# Fitting a helical minibinder to a gamma carbonic anhydrase family protein

How does a pair of helices grip a surface where greasy and charged groups sit side by side? This site on a bacterial gamma carbonic anhydrase family protein is built largely from loops and strands, with aromatic rings scattered among acids and bases. A binder has to cover the rings without stranding the charges away from water.

The target sequence: MIYQLGEKKPRIHPTAYIAPSADVIGDVKIGKYSSLWFHTLARGDVHFIRIGNYTNIQDGTMIHVTQKTAPAILGNYITVGHSAVIHGCTIHDYCLIGMGAIILDGAEIGPYTLVAAGSLVPPGFKTEGGVVIMGHPAKIKGPIGEKEKKMIQVGWQHYKENTLFFSQNLSPLSFEEATSQNKDL

The starting binder, 67 residues long: QNKEERKELFAILNFLSKVKNKLYLLEEEVEEDSGDKELLKIIEQAEDIIQYLLQKVFDKLVEVMSQ

Here is the predicted structure of the unmutated complex.
Amino acid sequence: MIYQLGEKKPRIHPTAYIAPSADVIGDVKIGKYSSLWFHTLARGDVHFIRIGNYTNIQDGTMIHVTQKTAPAILGNYITVGHSAVIHGCTIHDYCLIGMGAIILDGAEIGPYTLVAAGSLVPPGFKTEGGVVIMGHPAKIKGPIGEKEKKMIQVGWQHYKENTLFFSQNLSPLSFEEATSQNKDL
Amino acid sequence: QNKEERKELFAILNFLSKVKNKLYLLEEEVEEDSGDKELLKIIEQAEDIIQYLLQKVFDKLVEVMSQ
């Protein structure tokens, strides 16, 4: 659901895909061909959220902010994997955030960076970009290699295609409709 | 040589990404203060230019890293 909170209205580009079970609340801006997938939360109540172009936020990921001190700013061509926590941080262009990663207030992930799945990026952690970071707490493991470059490029391209397919082919089905022909199982 | 070119390309990416972040913050400030539509349009145009440059640098980086 997309919610206005008082005078704070989400600003969403018409080409963006917002899944039916995604919640977008308040001061949130979402750019061209970006997508929020099922059970995602972007709550711009006490600070702003900015999501650029060609950026996909996968199922179960939550984006929140801290009043006065920490907006959430995601650039372009970013993939954020399933069930991540994106809280009051900045993620620059061409990043891949692995599923289950936690990125905390004031962290700044430089461009073309891979955050490994399940990593904890502590408050105020900063990178220049072009690196792989991993761990709990996360540390720089080395430069981006060929494998990571391919994952980053394929990720945002894949979700752009998925956006079109879901926007044209997803239809609600009632429990009665889904069960009516199966009474004789 | 490719190593030096990679470093330069990442430096340009870092710089342009920071500029874009500053433009987002400036846009927010203008919206809160005056809401001046002419200024907001200029900022949006700057964001579009930076986005174009980021794409070009990224494409070049992919080319260099494929060798």
């Amino acid at each position: 659901m997309i919610y206005q909170l008082g005078e704070k209205k989400p600003r969403i580009h018409p080409t963006a895909y917002i899944a039916p079970s995604a919640d977008v609340i308040g001061d949130v801006k979402i750019g061209k061909y970006s997508s929020l997938w099922f059970h995602t939360l972007a709550r711009g109540d006490v600070h702003f959220i900015r999501i650029g172009n060609y950026t996909n936020i996968q199922d179960g990921t939550m984006i929140h902010v801290t009043q006065k001190t920490a907006p959430a700013i995601l650039g372009n061509y970013i993939t954020v994997g399933h069930s991540a926590v994106i809280h009051g941080c900045t993620i620059h262009d061409y990043c891949l955030i692995g599923m289950g990663a936690i990125i905390l207030d004031g962290a700044e992930i430089g461009p073309y960076t891979l955050v490994a799945a399940g990593s904890l990026v502590p408050p105020g952690f900063k990178t220049e970009g072009g690196v792989v970071i991993m761990g709990h707490p996360a540390k720089i493991k080395g430069p981006i290699g060929e494998k990571e470059k391919k994952m980053i490029q394929v990720g945002w391209q894949h979700y752009k295609e998925n956006t079109l397919f879901f926007s044209q082919n997803l239809s609600p089905l009632s429990f009665e409709e889904a069960t009516s022909q199966n009474k004789d199982l | 040589q490719n190593k030096e070119e990679r470093k330069e390309l990442f430096a340009i990416l870092n710089f342009l990404s920071k500029v874009k972040n500053k433009l987002y913050l400036l846009e927010e400030e203008v919206e809160e203060d005056s809401g001046d539509k002419e200024l907001l349009k200029i900022i949006e145009q700057a964001e579009d230019i930076i986005q174009y440059l980021l794409q070009k640098v990224f494409d070049k980086l992919v080319e260099v890293m494929s060798q």

Every structure and every verdict on binding here comes from prediction, not measurement. Each candidate adds mutations to the best design so far, called the reference, and is compared with it.

## 1. p.Glu27Gln and p.Leu54Lys

Glu27, in the binder's first helix, forms a salt bridge with the target's Lys29. Leu54, in the second helix, grazes the target's Asp93 and Tyr94. Predicted binding is weaker with the two mutations, and both are dropped. The candidate has no reliable placement on the target, so neither new contacts nor individual blame can be assigned.

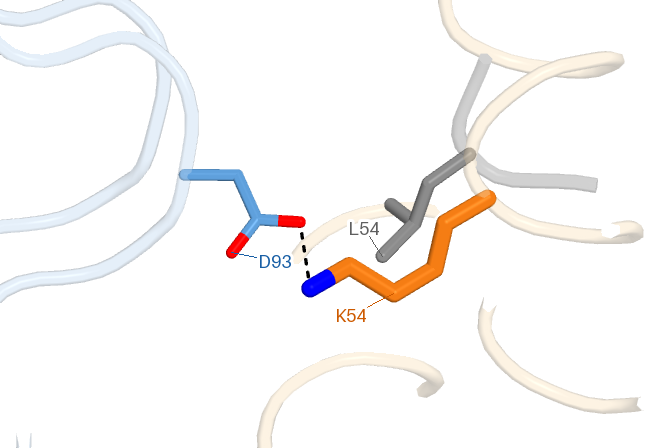
The p.Leu54Lys mutation beside target Asp93, with the old side chain gray, the new one orange and target residues blue. Here and below, any dashes link polar atoms that lie close in one sampled model; the text follows the consensus of the predictions, so the two can differ.

## 2. p.Phe10Tyr and p.Phe58Met

Binder Phe10, in the first helix, rests against the target's Tyr112 and Gly130, while Phe58, in the second, lies against Tyr94 and Tyr112. The pair is computed to be unfavorable and is discarded. No convincing complex emerges. Disturbing the aromatic cluster is a plausible cause, though either mutation could be responsible.

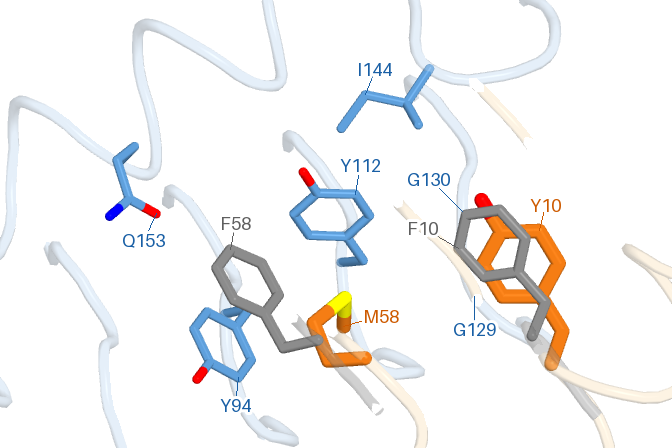
The p.Phe10Tyr and p.Phe58Met mutations near target Tyr94, Tyr112 and Gly130.

## 3. p.Glu27Trp

A large, neutral ring replaces the binder acid that pairs with target Lys29. Predicted binding is essentially unchanged, and the reference stays. Trp27 leans on the target's Arg11, while binder Asn14 trades packing against Glu128 for a hydrogen bond to the Gly129 backbone. The salt bridge appears replaceable, so its loss alone may not explain candidate 1.

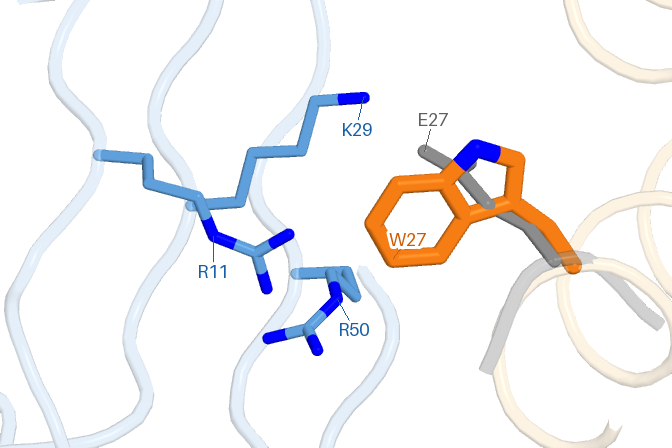
The p.Glu27Trp mutation with target Arg11, Lys29 and Arg50.

## 4. p.Phe10Tyr

This time the only change is a hydroxyl on the binder ring that meets target Tyr112 and Gly130. The result is weaker predicted binding, with no dependable pose, so Phe10 remains. The hydroxyl probably lacks room or a hydrogen-bonding partner. This mutation could account for candidate 2 by itself, leaving the effect of Met58 unknown.

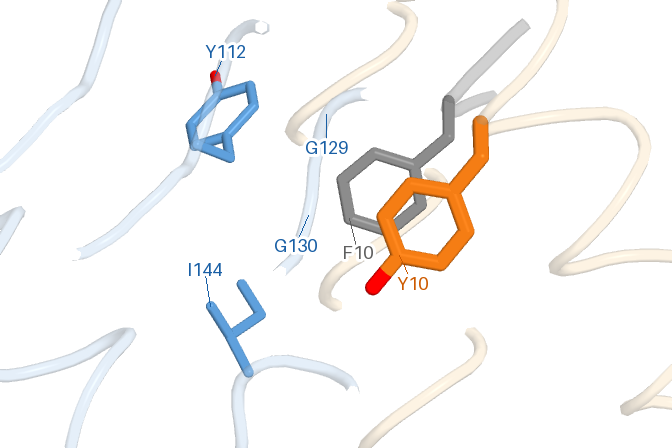
The p.Phe10Tyr mutation among target Tyr112, Gly129, Gly130 and Ile144.

## 5. p.Tyr24Asn

Tyr24, in the binder's first helix, covers the target's Ile73. Shrinking it is computed to be roughly neutral, and the reference holds.

Asn24 finds no lasting partner, and the binder shifts. Its Ser17 and Asn21 gain hydrogen bonds to target His92, and its Glu32 pairs with Arg11. Meanwhile, Phe10 leaves target Tyr112 and Glu27 leaves Lys29. The gains and losses seem to cancel.

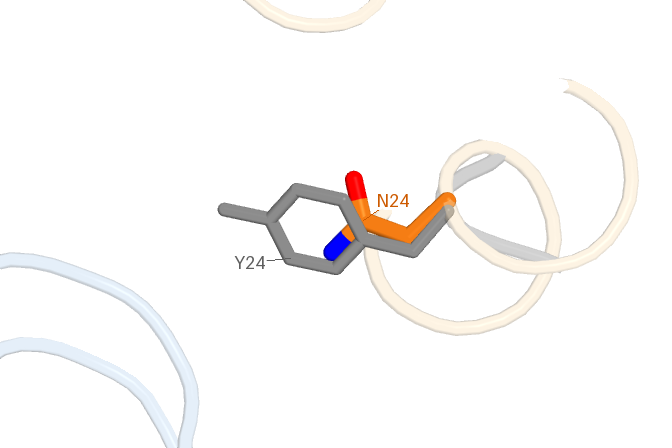
The p.Tyr24Asn mutation, with the old binder laid onto the new pose and no target residue close enough to draw.

## 6. p.Ser66Tyr

Ser66, near the end of the binder's second helix, only brushes the target's Glu146. Tyrosine here is computed to be unfavorable and is not kept. The binding mode becomes uncertain. A bulky ring might crowd the neighboring target helix, but so slight an original contact explains little.

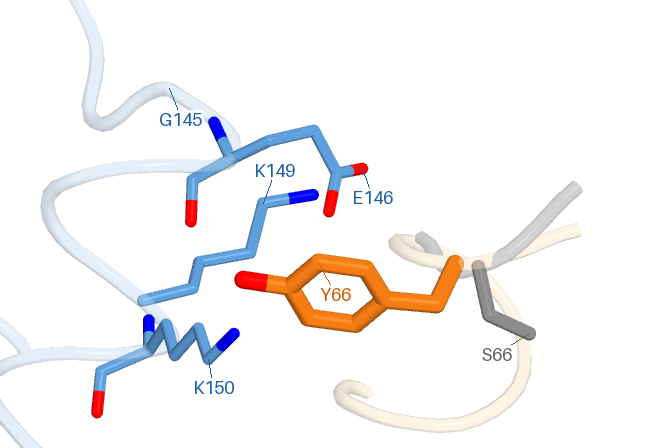
The p.Ser66Tyr variant laid onto the earlier design's pose, near target Glu146, Lys149 and Lys150.

## 7. p.Leu13Phe

Leu13, in the binder's first helix, sits against Pro111 in a target loop. With phenylalanine, predicted binding weakens and no trustworthy pose is found, so leucine stays. Aromatic rings often stack well on proline, which suggests that the trouble is shape: the larger, stiffer side chain may not fit.

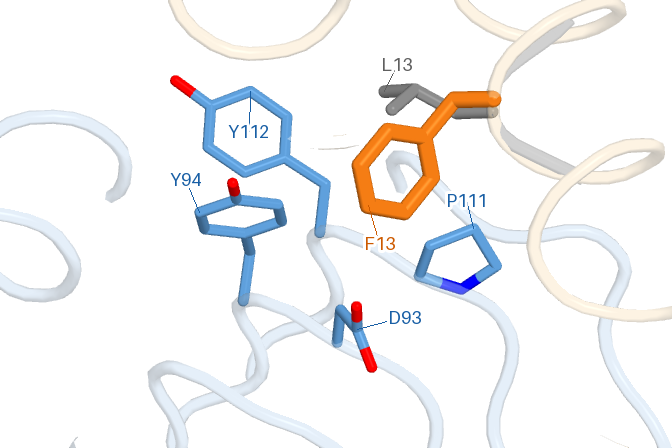
The p.Leu13Phe variant laid onto the earlier design's pose, near target Tyr94, Pro111 and Tyr112.

## 8. p.Glu47Gln

Glu47, in the binder's second helix, has no persistent partner on the target. Removing its charge makes little difference to predicted binding, and the mutation is set aside. Gln47 is equally unengaged, as expected of a position facing solvent. Elsewhere, binder Asn14 gains a hydrogen bond to the target's Gly129 backbone, and Glu27 loses its bridge to Lys29.

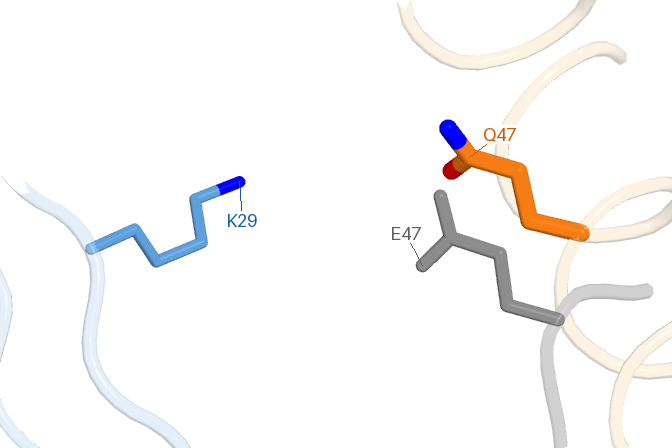
The p.Glu47Gln mutation with target Lys29.

## 9. p.Leu25Phe and p.Glu47Asp

Leu25, in the binder's first helix, makes glancing contact with target Phe48 and Ile73, while Glu47 has no regular partner. Together the mutations are computed to be about neutral, and neither is carried forward. Phe25 settles against the target's Phe48, Pro71 and Ile73, Asp47 stays free, and binder Asn14 loses its packing against Glu128. Extra hydrophobic contact need not mean a better design.

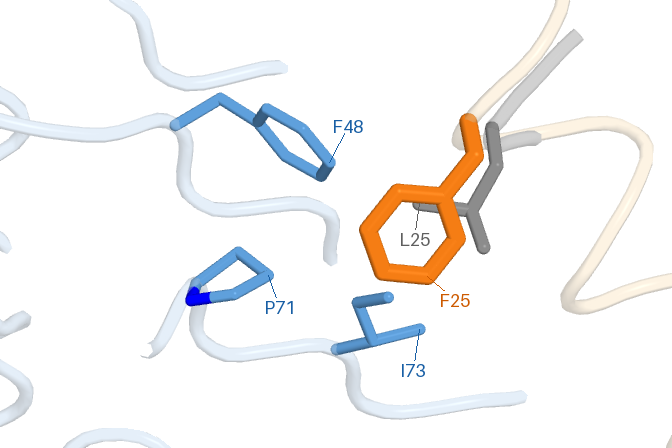
The p.Leu25Phe mutation with target Phe48, Pro71 and Ile73.

## 10. p.Gln51Ile and p.Leu61Met

Both positions lie in the binder's second helix. Gln51 lies against target Asn76 and hydrogen-bonds to it, and Leu61 contacts Tyr112. Predicted binding comes out weaker, leaving the reference in place. The candidate cannot be positioned with confidence. Isoleucine's side chain cannot make that hydrogen bond, which may matter, but its effect is inseparable from that of Met61.

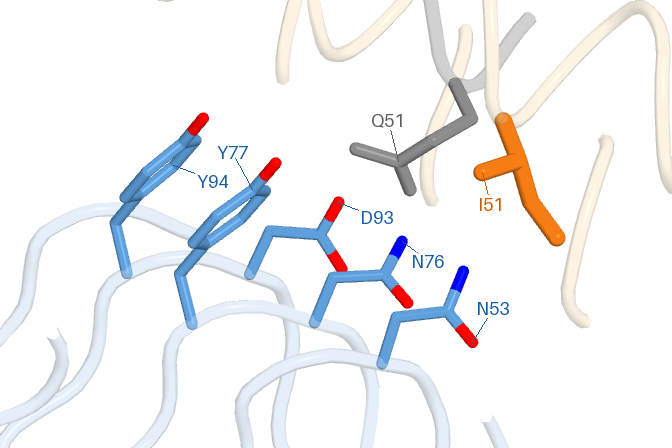
The p.Gln51Ile mutation near target Asn53, Asn76, Tyr77 and Asp93.

## 11. p.Lys18Arg and p.Val62Phe

Lys18, in the binder's first helix, skims target His92 and Glu108. Val62, in the second, just reaches Tyr112 and Gln153. Predicted binding is far stronger, and this candidate becomes the reference.

Arg18 remains at the fringe, whereas Phe62 nestles against the target's Tyr94 and Tyr112. Binder Phe58 gives up Tyr112 and meets Asp93, to which Gln51 now hydrogen-bonds. Binder Asn14 exchanges contact with Pro111 for a hydrogen bond to the Gly129 backbone. The contacts suggest that Phe62 fills space valine left empty, although neither mutation is tested alone.

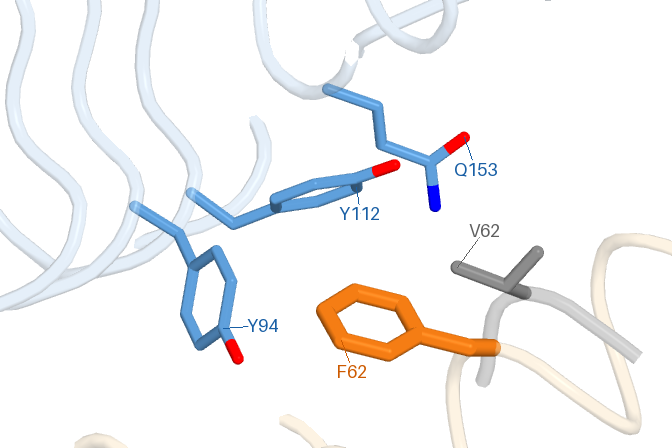
The p.Val62Phe mutation with target Tyr94, Tyr112 and Gln153.

## 12. p.Gln51Asp

In the new reference, binder Gln51 hydrogen-bonds to target Asn76 and Asp93. The shorter, acidic replacement is computed to be favorable and joins Arg18 and Phe62 in the reference.

Asp51 keeps the bond to Asn76 but brings negative charge close to Asp93, so local contacts do not explain the gain. Salt bridges appear elsewhere: binder Arg18 with target Glu108, Glu31 with Arg50, and Glu44 with Lys29. Binder Asn14 loses its bond to Gly129, and Met65 lets go of Lys149. A small resettling of the whole interface may be responsible.

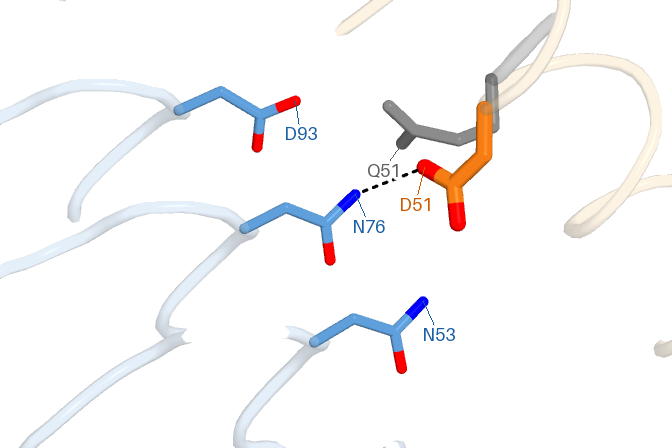
The p.Gln51Asp mutation with target Asn53, Asn76 and Asp93.

## 13. p.Ser17Lys and p.Glu44Lys

Ser17, in the binder's first helix, lies against target His92, and Glu44, in the second, pairs with Lys29. The double mutation is computed to be strongly unfavorable and is rejected. No credible pose remains. Lys17 may be too long for the space beside His92, and Lys44 would turn attraction into repulsion; either or both could be at fault.

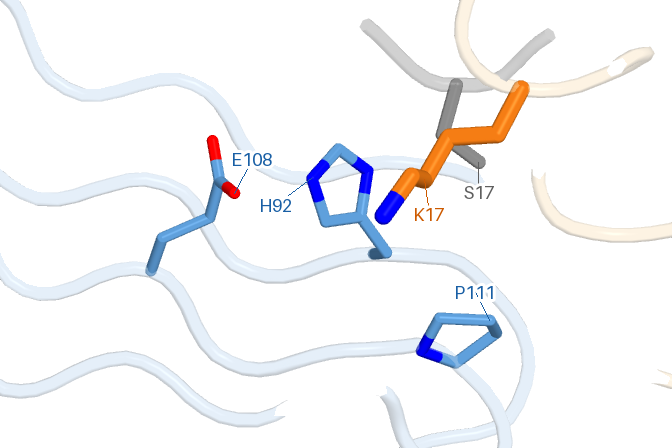
The p.Ser17Lys mutation near target His92, Glu108 and Pro111.

## 14. p.Met65Phe

Met65, late in the binder's second helix, touches target Tyr112. Predicted binding stays about level with phenylalanine, so methionine is retained. Phe65 keeps that contact and adds packing and a backbone hydrogen bond with target Lys149. This edge of the site seems to accept either large hydrophobic residue.

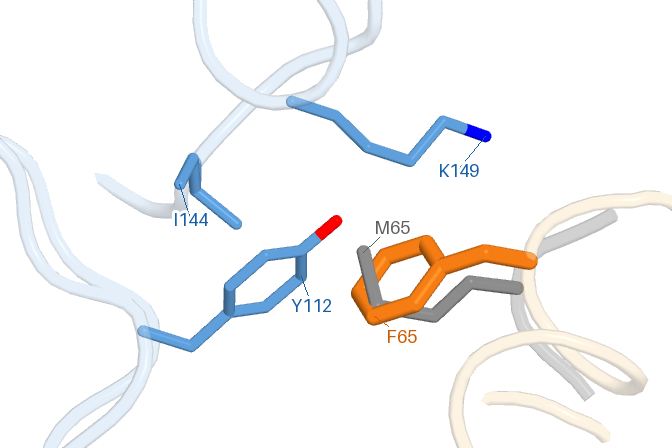
The p.Met65Phe mutation with target Tyr112, Ile144 and Lys149.

## 15. p.Ser17Gly and p.Leu54Lys

Binder Ser17 sits against target His92, and Leu54 has only a light contact with Asp93. The combination gives stronger predicted binding and becomes the reference.

Gly17 hardly meets His92, while Lys54 forms a salt bridge with Asp93, which binder Lys20 relinquishes. Binder Gln55 gains packing against target Tyr94, Met65 reaches Ile144 and regains its backbone bond to Lys149, and Glu31 parts from Arg50.

Lys54 may ease the repulsion between binder Asp51 and target Asp93, and glycine may let the helix sit closer. Neither is isolated. Lys54 also appears in the weaker candidate 1, with a different partner mutation and no Asp51, so its value may depend on context.

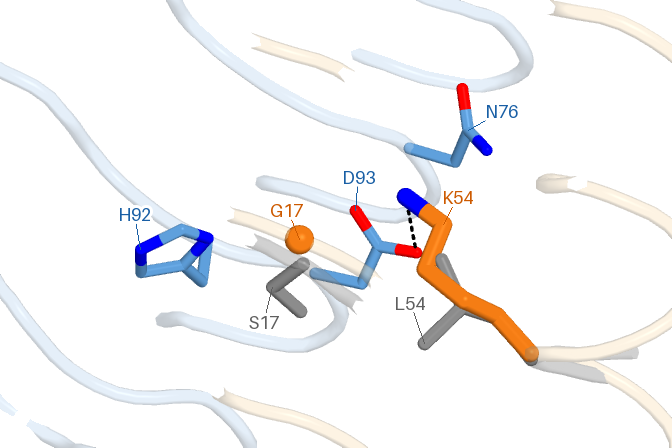
The p.Leu54Lys and p.Ser17Gly mutations with target Asn76, His92 and Asp93.

## What this target wants

Candidate 15 is the best design overall, with a confidently modelled interface and far stronger predicted binding than the start. It carries p.Ser17Gly, p.Lys18Arg, p.Gln51Asp, p.Leu54Lys and p.Val62Phe.

Its sequence: QNKEERKELFAILNFLGRVKNKLYLLEEEVEEDSGDKELLKIIEQAEDIIDYLKQKVFDKLFEVMSQ

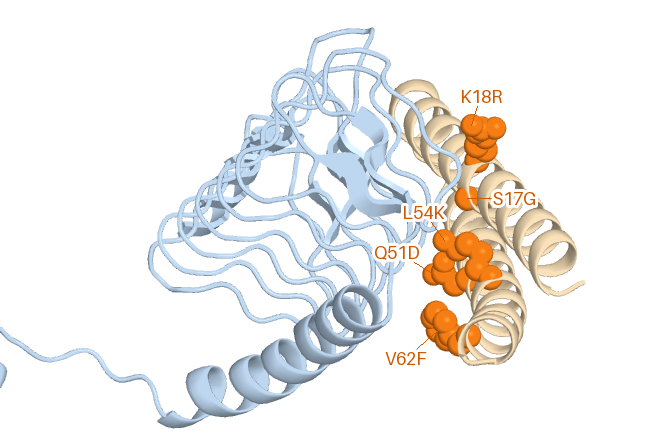
The final complex, with the target pale blue, the binder pale orange and side chains that differ from the start as orange spheres.

The predictions favor a fitted hydrophobic cluster over the target's Tyr94, Pro111 and Tyr112. The binder supplies it with phenylalanines at 10, 58 and 62, leucine at 13 and a large nonpolar residue at 65.

Around that cluster, they favor matched polar groups: binder Asp51 bonding to target Asn76, Lys54 pairing with Asp93, and Arg18 with Glu108. Binder position 17 is best kept small, although the evidence for 17, 18, 54 and 62 comes from paired mutations. Farther out, binder acids at 27, 28, 31 and 44 face the target's Arg11, Lys29 and Arg50. Positions 24, 25, 27 and 47 tolerate some change.

The predictions argue against tyrosine at binder position 10 or 66 and phenylalanine at 13. They also disfavor lysines at 17 and 44 together, Ile51 with Met61, and Gln27 with Lys54. An aromatic ring appears to pay only where the target offers both room and a matching surface.